The target is 50S ribosomal protein L17 from Candidatus Roizmanbacteria.

Target sequence: MRHRDKKVKFQKGKDANEMLMRKLAVNFLEHGHMVTTEKKAKAIKPFLEKCVNKAKRNAQSDQNVLKRYFVDKRHLEALVTQVAPALKSQTSGYLRLKRLEARGSDGAMMMRVEWAFPVLITWKKEKKAKEAKKPAPKEEVRK

Starting binder sequence: MTIEEVKELIAEAEEDIAYYLREIAKLVPQGSESELYFTADGEFKSEAAADAVMNRFYELQDGHHAAQALLFDLEDELEELEEEAQ

Folding the sequences together gives this model.
């Protein structure tokens, strides 16, 4: 009954999973930790560790891949200029998972995802030309 | 708030940020506490050492992020007050 020649599925499933991994990775970078379900934690750990390895090597091909995952330049810059140097002496095991109590509301097994080594990320204030309260259309004073 | 009061709060936030950064700097292999937690190769001596370092690191990181966010808000307020004083 086992069919190894099942139809390959599917950029569709693959694209949705990649989008989830990107969102989880961005969330993790912005906060330095995250709490999520066991399934998501176990999926994001290897994804993020591959991203860190690419940022440490930082070849052109690595940069191209990271740009697909981290559209916002702040995240890409943080990976290359802050995360990779902090983990320079480590070769693997950049993240650790800590089991938490199951969530009372739905019983999901929860885990905390953390850096395994101190990784300081400083987020700079973006130069926003004036936060957009949208410019009121200027009505000229009439006499 | 007055411009002078906001400037005092900015100075306090900057001192808090400097404190957090100094304490975090102690927790890396080149830091002043490194012999407590790290081998000569820069690896943790034990799982207990890793837990101690990482628990303290995240406490300090939370403080650093909060102080940074406050600093940004105060800088925005100062800019508005200085424009009103024009």
């Amino acid at each position: 009954m086992r069919h190894r020649d099942k139809k390959v599925k599917f950029q569709k499933g693959k694209d949705a999973n990649e989008m989830l991994m990107r969102k989880l990775a961005v969330n993790f970078l912005e906060h330095g930790h995250m709490v999520t379900t066991e399934k998501k934690a176990k999926a994001i750990k290897p994804f993020l560790e591959k991203c860190v390895n690419k940022a440490k090597r930082n070849a052109q091909s690595d940069q191209n891949v990271l740009k697909r995952y981290f559209v916002d330049k702040r995240h890409l810059e943080a990976l290359v200029t802050q995360v990779a140097p902090a983990l320079k002496s480590q070769t693997s095991g950049y993240l650790r998972l800590k089991r938490l109590e199951a969530r009372g509301s739905d019983g999901a097994m929860m885990m905390r995802v953390e850096w395994a080594f101190p990784v300081l990320i400083t987020w700079k204030k973006e130069k926003k030309a004036k936060e957009a309260k949208k410019p009121a259309p200027k009505e000229e004073v009439r006499k | 708030m007055t411009i002078e009061e906001v400037k005092e709060l900015i100075a306090e936030a900057e001192e808090d940020i400097a404190y957090y950064l100094r304490e975090i700097a102690k927790l890396v292999p080149q830091g002043s506490e490194s012999e407590l937690y790290f081998t000569a190769d820069g690896e943790f001596k034990s799982e207990a050492a890793a837990d101690a370092v990482m628990n303290r690191f995240y406490e300090l990181q939370d403080g650093h992020h909060a102080a940074q966010a406050l600093l940004f808000d105060l800088e925005d307020e100062l800019e508005e007050l200085e424009e009103e004083a024009q």

All structures and binding effects described here are computed predictions, not measurements.

What does the swap F38R do in a binder loop, where the phenylalanine only grazes target F117?

Prediction: The mutant is less likely to bind, by the model, so the starting design remains the current lead. The arginine brushes target F117 and P118, a nonpolar patch that probably suits a charged side chain poorly.

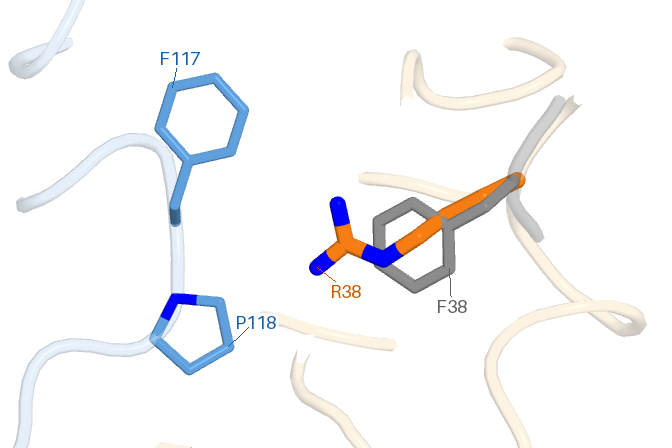
F38R beside target F117 and P118, with the old side chain gray, the new one orange and target residues blue. In every panel, a dashed line is a polar contact in that particular model; only those that persist from model to model count as bonds in the text.

What about F57M in binder helix 2, replacing a ring that rests on target P118 and V119?

Prediction: The swap is predicted to destabilize the complex greatly. No reliable binding arrangement emerges, so new contacts cannot be assigned. Methionine is also hydrophobic, but may be too flexible to stand in for a broad, rigid ring.

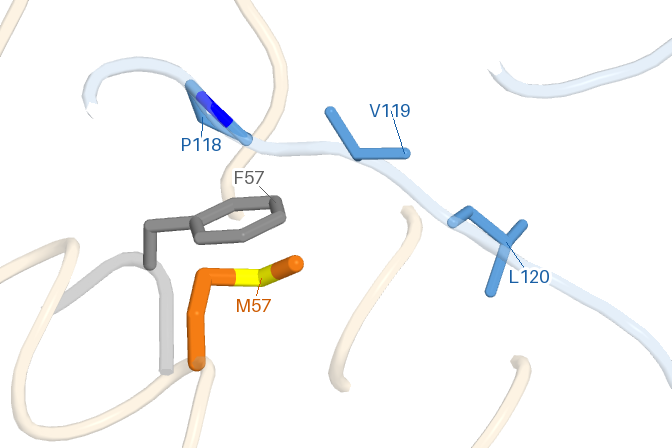
F57M with target P118, V119 and L120.

How does N55I fare, at a helix 2 position in faint contact with target R96?

Prediction: The modelled interface is about as good as before, and the swap is not kept. Isoleucine finds no lasting partner, and the backbone of binder G42 loses its hydrogen bond to target Q90. Neither original contact seems to contribute much.

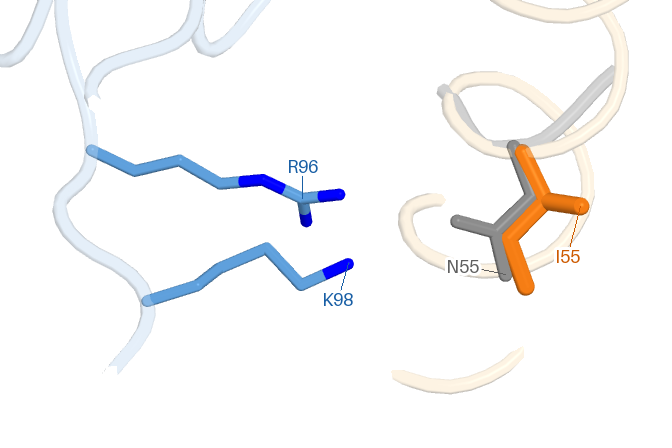
N55I with target R96 and K98.

Binder F44 sits in a loop and leans against target F117. What follows from F44V?

Prediction: The modelled interface deteriorates. Valine makes no consistent contact, probably for lack of reach, and the binder shifts. Binder H65 and Q68 gain hydrogen bonds to the target backbone, but binder V53 and M54 come away from target P118 and W115, respectively.

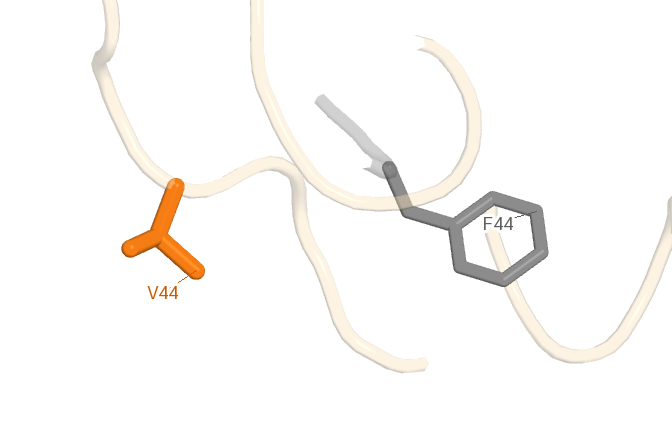
F44V, with the old binder superimposed on the new pose.

And F44I, which offers target F117 an isoleucine in place of the same ring?

Prediction: By the model, this mutant is also less likely to bind than the current lead. Isoleucine likewise fails to stay in touch with the target, suggesting that a short, branched side chain cannot span the gap that phenylalanine does.

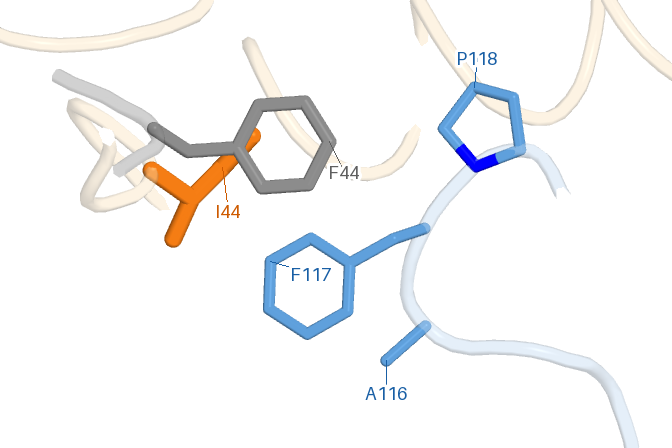
F44I with target A116, F117 and P118.

What happens with G42P, at a binder loop glycine whose backbone hydrogen-bonds to target Q90?

Prediction: Binding becomes far less likely, and the model cannot place the binder with confidence. N55I lost that bond at no apparent cost, so the likelier cause is that proline's ring forbids a loop shape that glycine allows.

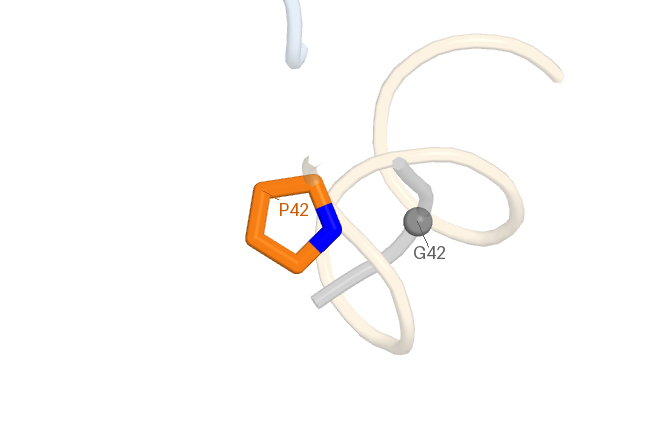
G42P, with the mutant superimposed on the earlier design's pose.

Binder Y58, in helix 2, lies against target G32, H33 and E114 and hydrogen-bonds to the backbone of target G32 and W115. What does Y58N do?

Prediction: The modelled interface improves, and this mutant becomes the current lead. Asparagine still touches target H33 and hydrogen-bonds to E114. Binder Q61 gains a hydrogen bond to the backbone of target V119, and binder D62 one to target H33, although binder G42 and M54 let go of target Q90 and A116. The smaller side chain may allow its polar neighbours to reach the target.

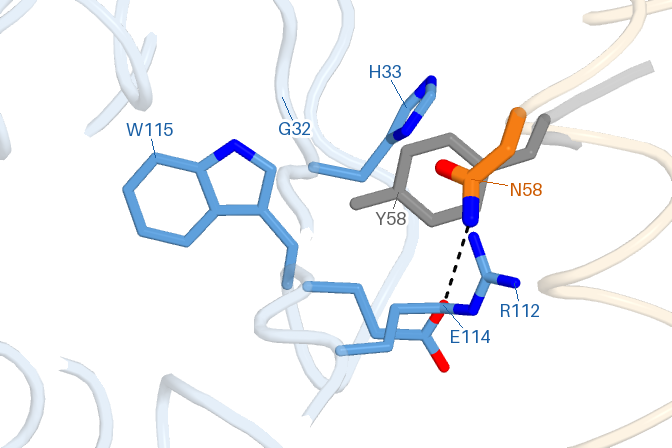
Y58N with target G32, H33, R112, E114 and W115.

With N58 in place, what comes of V28P, at a binder loop position that skims target P118?

Prediction: The swap is predicted to stabilize the complex and joins Y58N in the current lead. Proline touches target P118 just as lightly, while binder M54 regains target A116 and binder I24 leaves target L120. These contacts do not clearly explain the gain; proline may stiffen the loop in a useful shape.

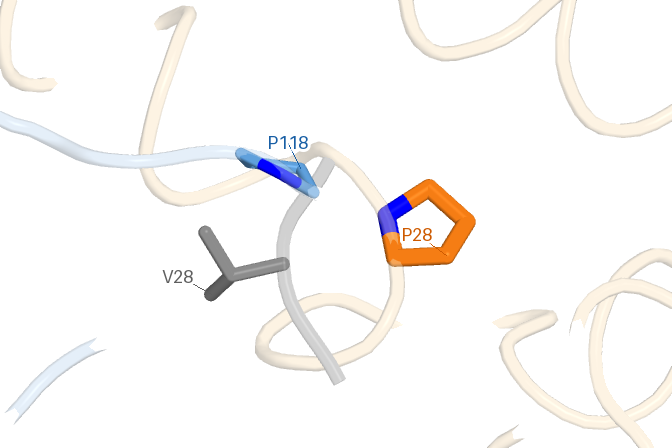
V28P with target P118.

In the current lead, H65 of helix 2 hydrogen-bonds to the backbone of target I121 and rests against target W123. How does H65Q fare?

Prediction: The modelled interface deteriorates sharply. Glutamine bonds to the backbone of target E30 instead. Binder N55 gains a bond to target K98, but binder Q61, Q68 and E79 lose contacts with target V119, W123 and K128, respectively. The histidine ring probably helps align the helix along this target loop.

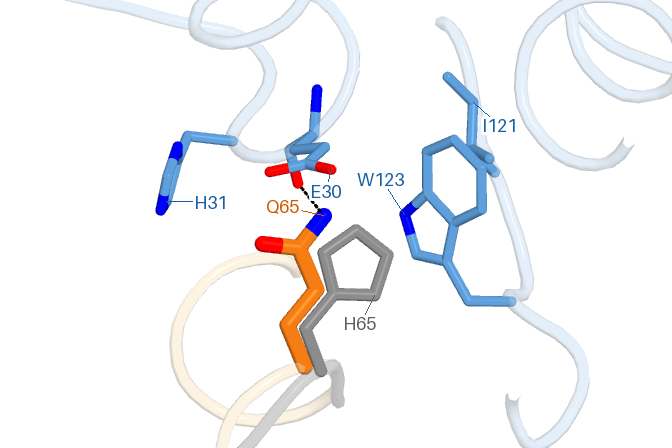
H65Q with target E30, H31, I121 and W123.

What if N58Y restores the tyrosine, now that binder P28 is present, replacing the asparagine that contacts target H33 and E114?

Prediction: The model makes this mutant much less likely to bind. Tyrosine recovers its old contacts, but the binder shifts, and its Q61 and D62 lose their hydrogen bonds to the target. This supports the idea that bulk at position 58 obstructs those neighbours.

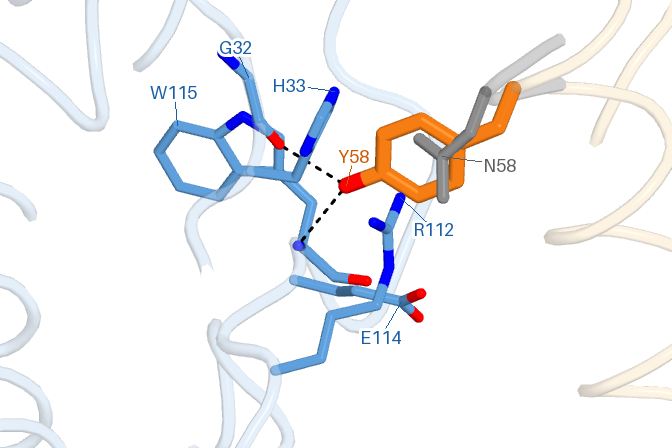
N58Y with target G32, H33, R112, E114 and W115.

What is the effect of H64F, where the helix 2 histidine sits against target T122?

Prediction: It is predicted to destabilize the complex. Phenylalanine reaches both target L120 and T122, but binder L21 and Q68 lose their respective contacts with those residues, and binder D51 ends up near the like charge of target E114. The larger ring seems to displace existing contacts as it makes its own.

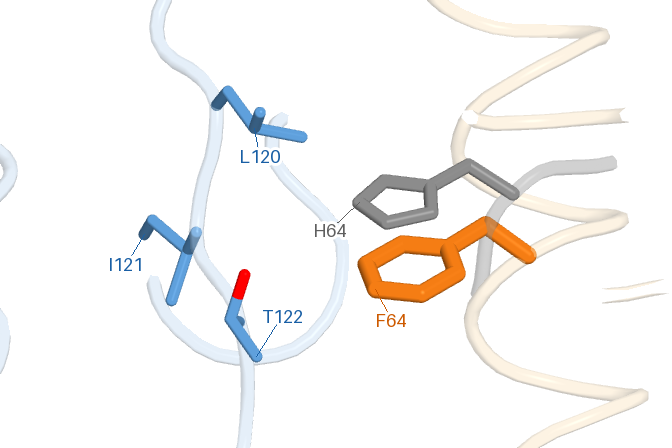
H64F with target L120, I121 and T122.

Binder M54 extends from helix 2 across target A116, F117 and P118. What does M54I bring?

Prediction: The modelled interface deteriorates. Isoleucine trades target A116 for R96. Binder E33 now meets target F117 while binder F44 leaves it, and the salt bridge from binder E79 to target K128 disappears. An unbranched, flexible chain probably fits this patch more easily.

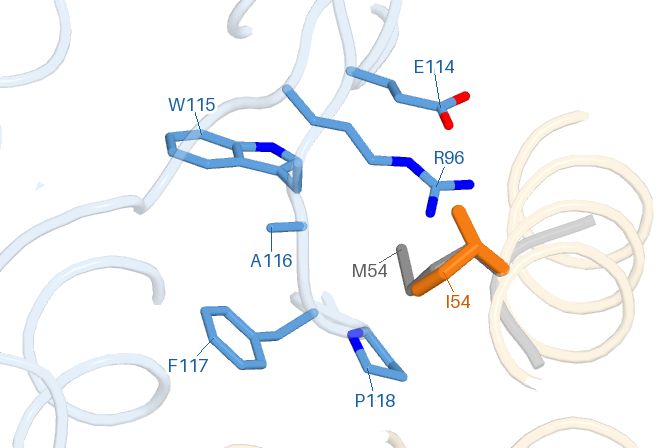
M54I with target R96, E114, W115, A116, F117 and P118.

How does F38R play out in the current lead, where this loop phenylalanine now lies snugly against target F117?

Prediction: The swap is predicted to destabilize the complex severely. Arginine only grazes target F117 and P118, and binder E79 loses target K128. The cost may be larger than in the starting design because there is now a close aromatic contact to lose.

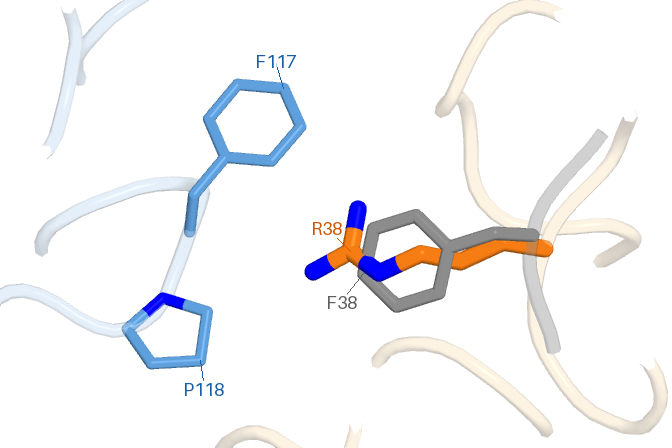
F38R with target F117 and P118.

Binder Q61, in helix 2, hydrogen-bonds to the backbone of target V119 and I121. What about Q61R?

Prediction: This mutant is far less likely to bind, by the model. Arginine bonds instead to the backbone of target H31 and G32, close to positively charged target R112. Binder D62 loses target H33, and binder L21 loses target L120. Both extra length and charge repulsion plausibly contribute.

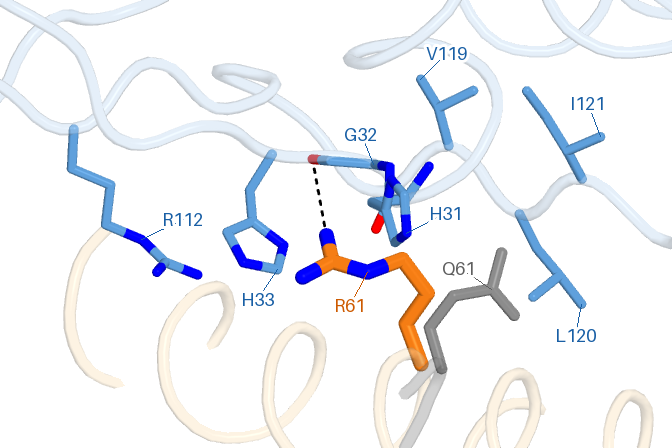
Q61R with target H31, G32, H33, R112, V119, L120 and I121.

What does F57H do, putting a different ring where the binder's phenylalanine covers target P118 and V119?

Prediction: The modelled interface deteriorates greatly. Histidine keeps both contacts and adds a hydrogen bond to the backbone of target V119, yet farther along helix 2, Q68 and E79 lose contacts with target T122, W123 and K128. Together with F57M, this suggests that the position needs a side chain both aromatic and nonpolar.

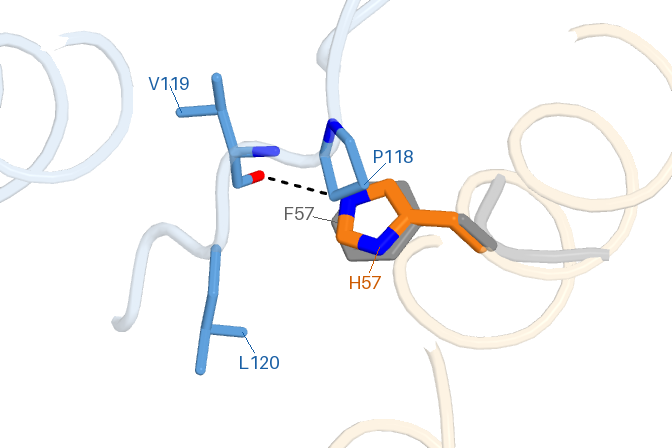
F57H with target P118, V119 and L120.

Binder D62, in helix 2, touches target H33 and hydrogen-bonds to it. What happens with D62N?

Prediction: Binding is less likely, according to the model. Asparagine merely brushes target H31 and H33, and binder Q61 and E79 lose their links to target V119 and K128. Since the size is nearly unchanged, the negative carboxylate is probably the better partner for the histidine.

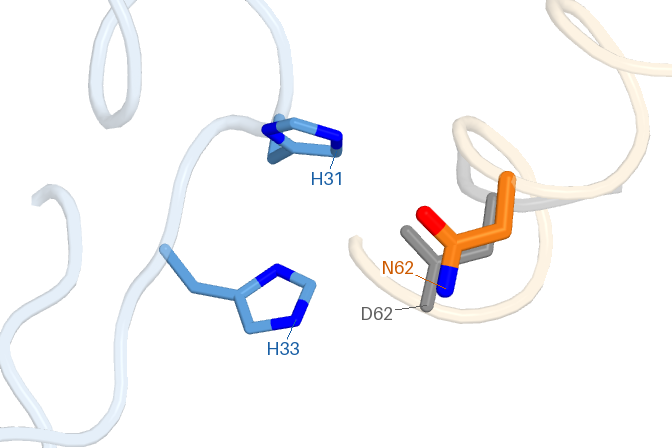
D62N with target H31 and H33.

What results from D51E, which lengthens a helix 2 aspartate that forms salt bridges with target R96 and K98?

Prediction: The swap is predicted to destabilize the complex. Glutamate keeps the charge but makes only glancing contact with both residues, perhaps because its extra carbon carries the acid group out of position.

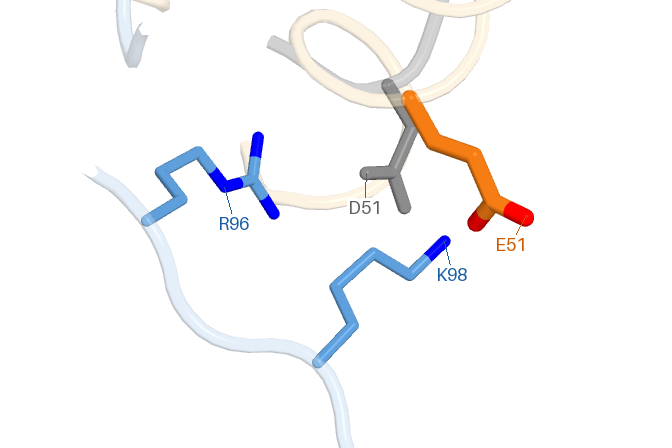
D51E with target R96 and K98.

Which design comes out best overall?

It carries V28P and Y58N, has a confidently predicted interface and is far more likely to bind than the starting design, by the model.

Final binder sequence: MTIEEVKELIAEAEEDIAYYLREIAKLPPQGSESELYFTADGEFKSEAAADAVMNRFNELQDGHHAAQALLFDLEDELEELEEEAQ

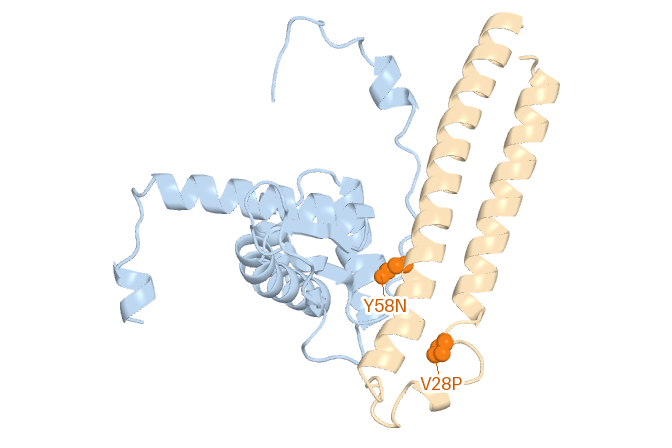
The final complex, with the target pale blue, the binder pale orange and the side chains changed by V28P and Y58N as orange spheres.

What does this target want from a binder?

The predictions favor nonpolar cover for the target loop from A116 to V119: phenylalanines at binder positions 38, 44 and 57, and methionine at 54. Along the same loop, they favor binder Q61 and H65 hydrogen-bonding to the target backbone, with histidine kept at 64. Short polar side chains suit the neighbouring target strands, with binder N58 meeting target E114, binder D62 meeting target H33, and binder D51 bridging target R96 and K98. Proline is favored at binder position 28, perhaps for loop shape. Binder L21, Q68, F72 and the acidic E75, D76 and E79 also make modelled contacts, though no swap tests them directly.

The predictions argue against proline at binder position 42, bulkier rings at 58 or 64, arginine at 38 or 61, and short branched side chains at 44 or 54. Even swaps that preserve charge, size or aromatic character, at 51, 62 and 57 respectively, are expected to weaken binding.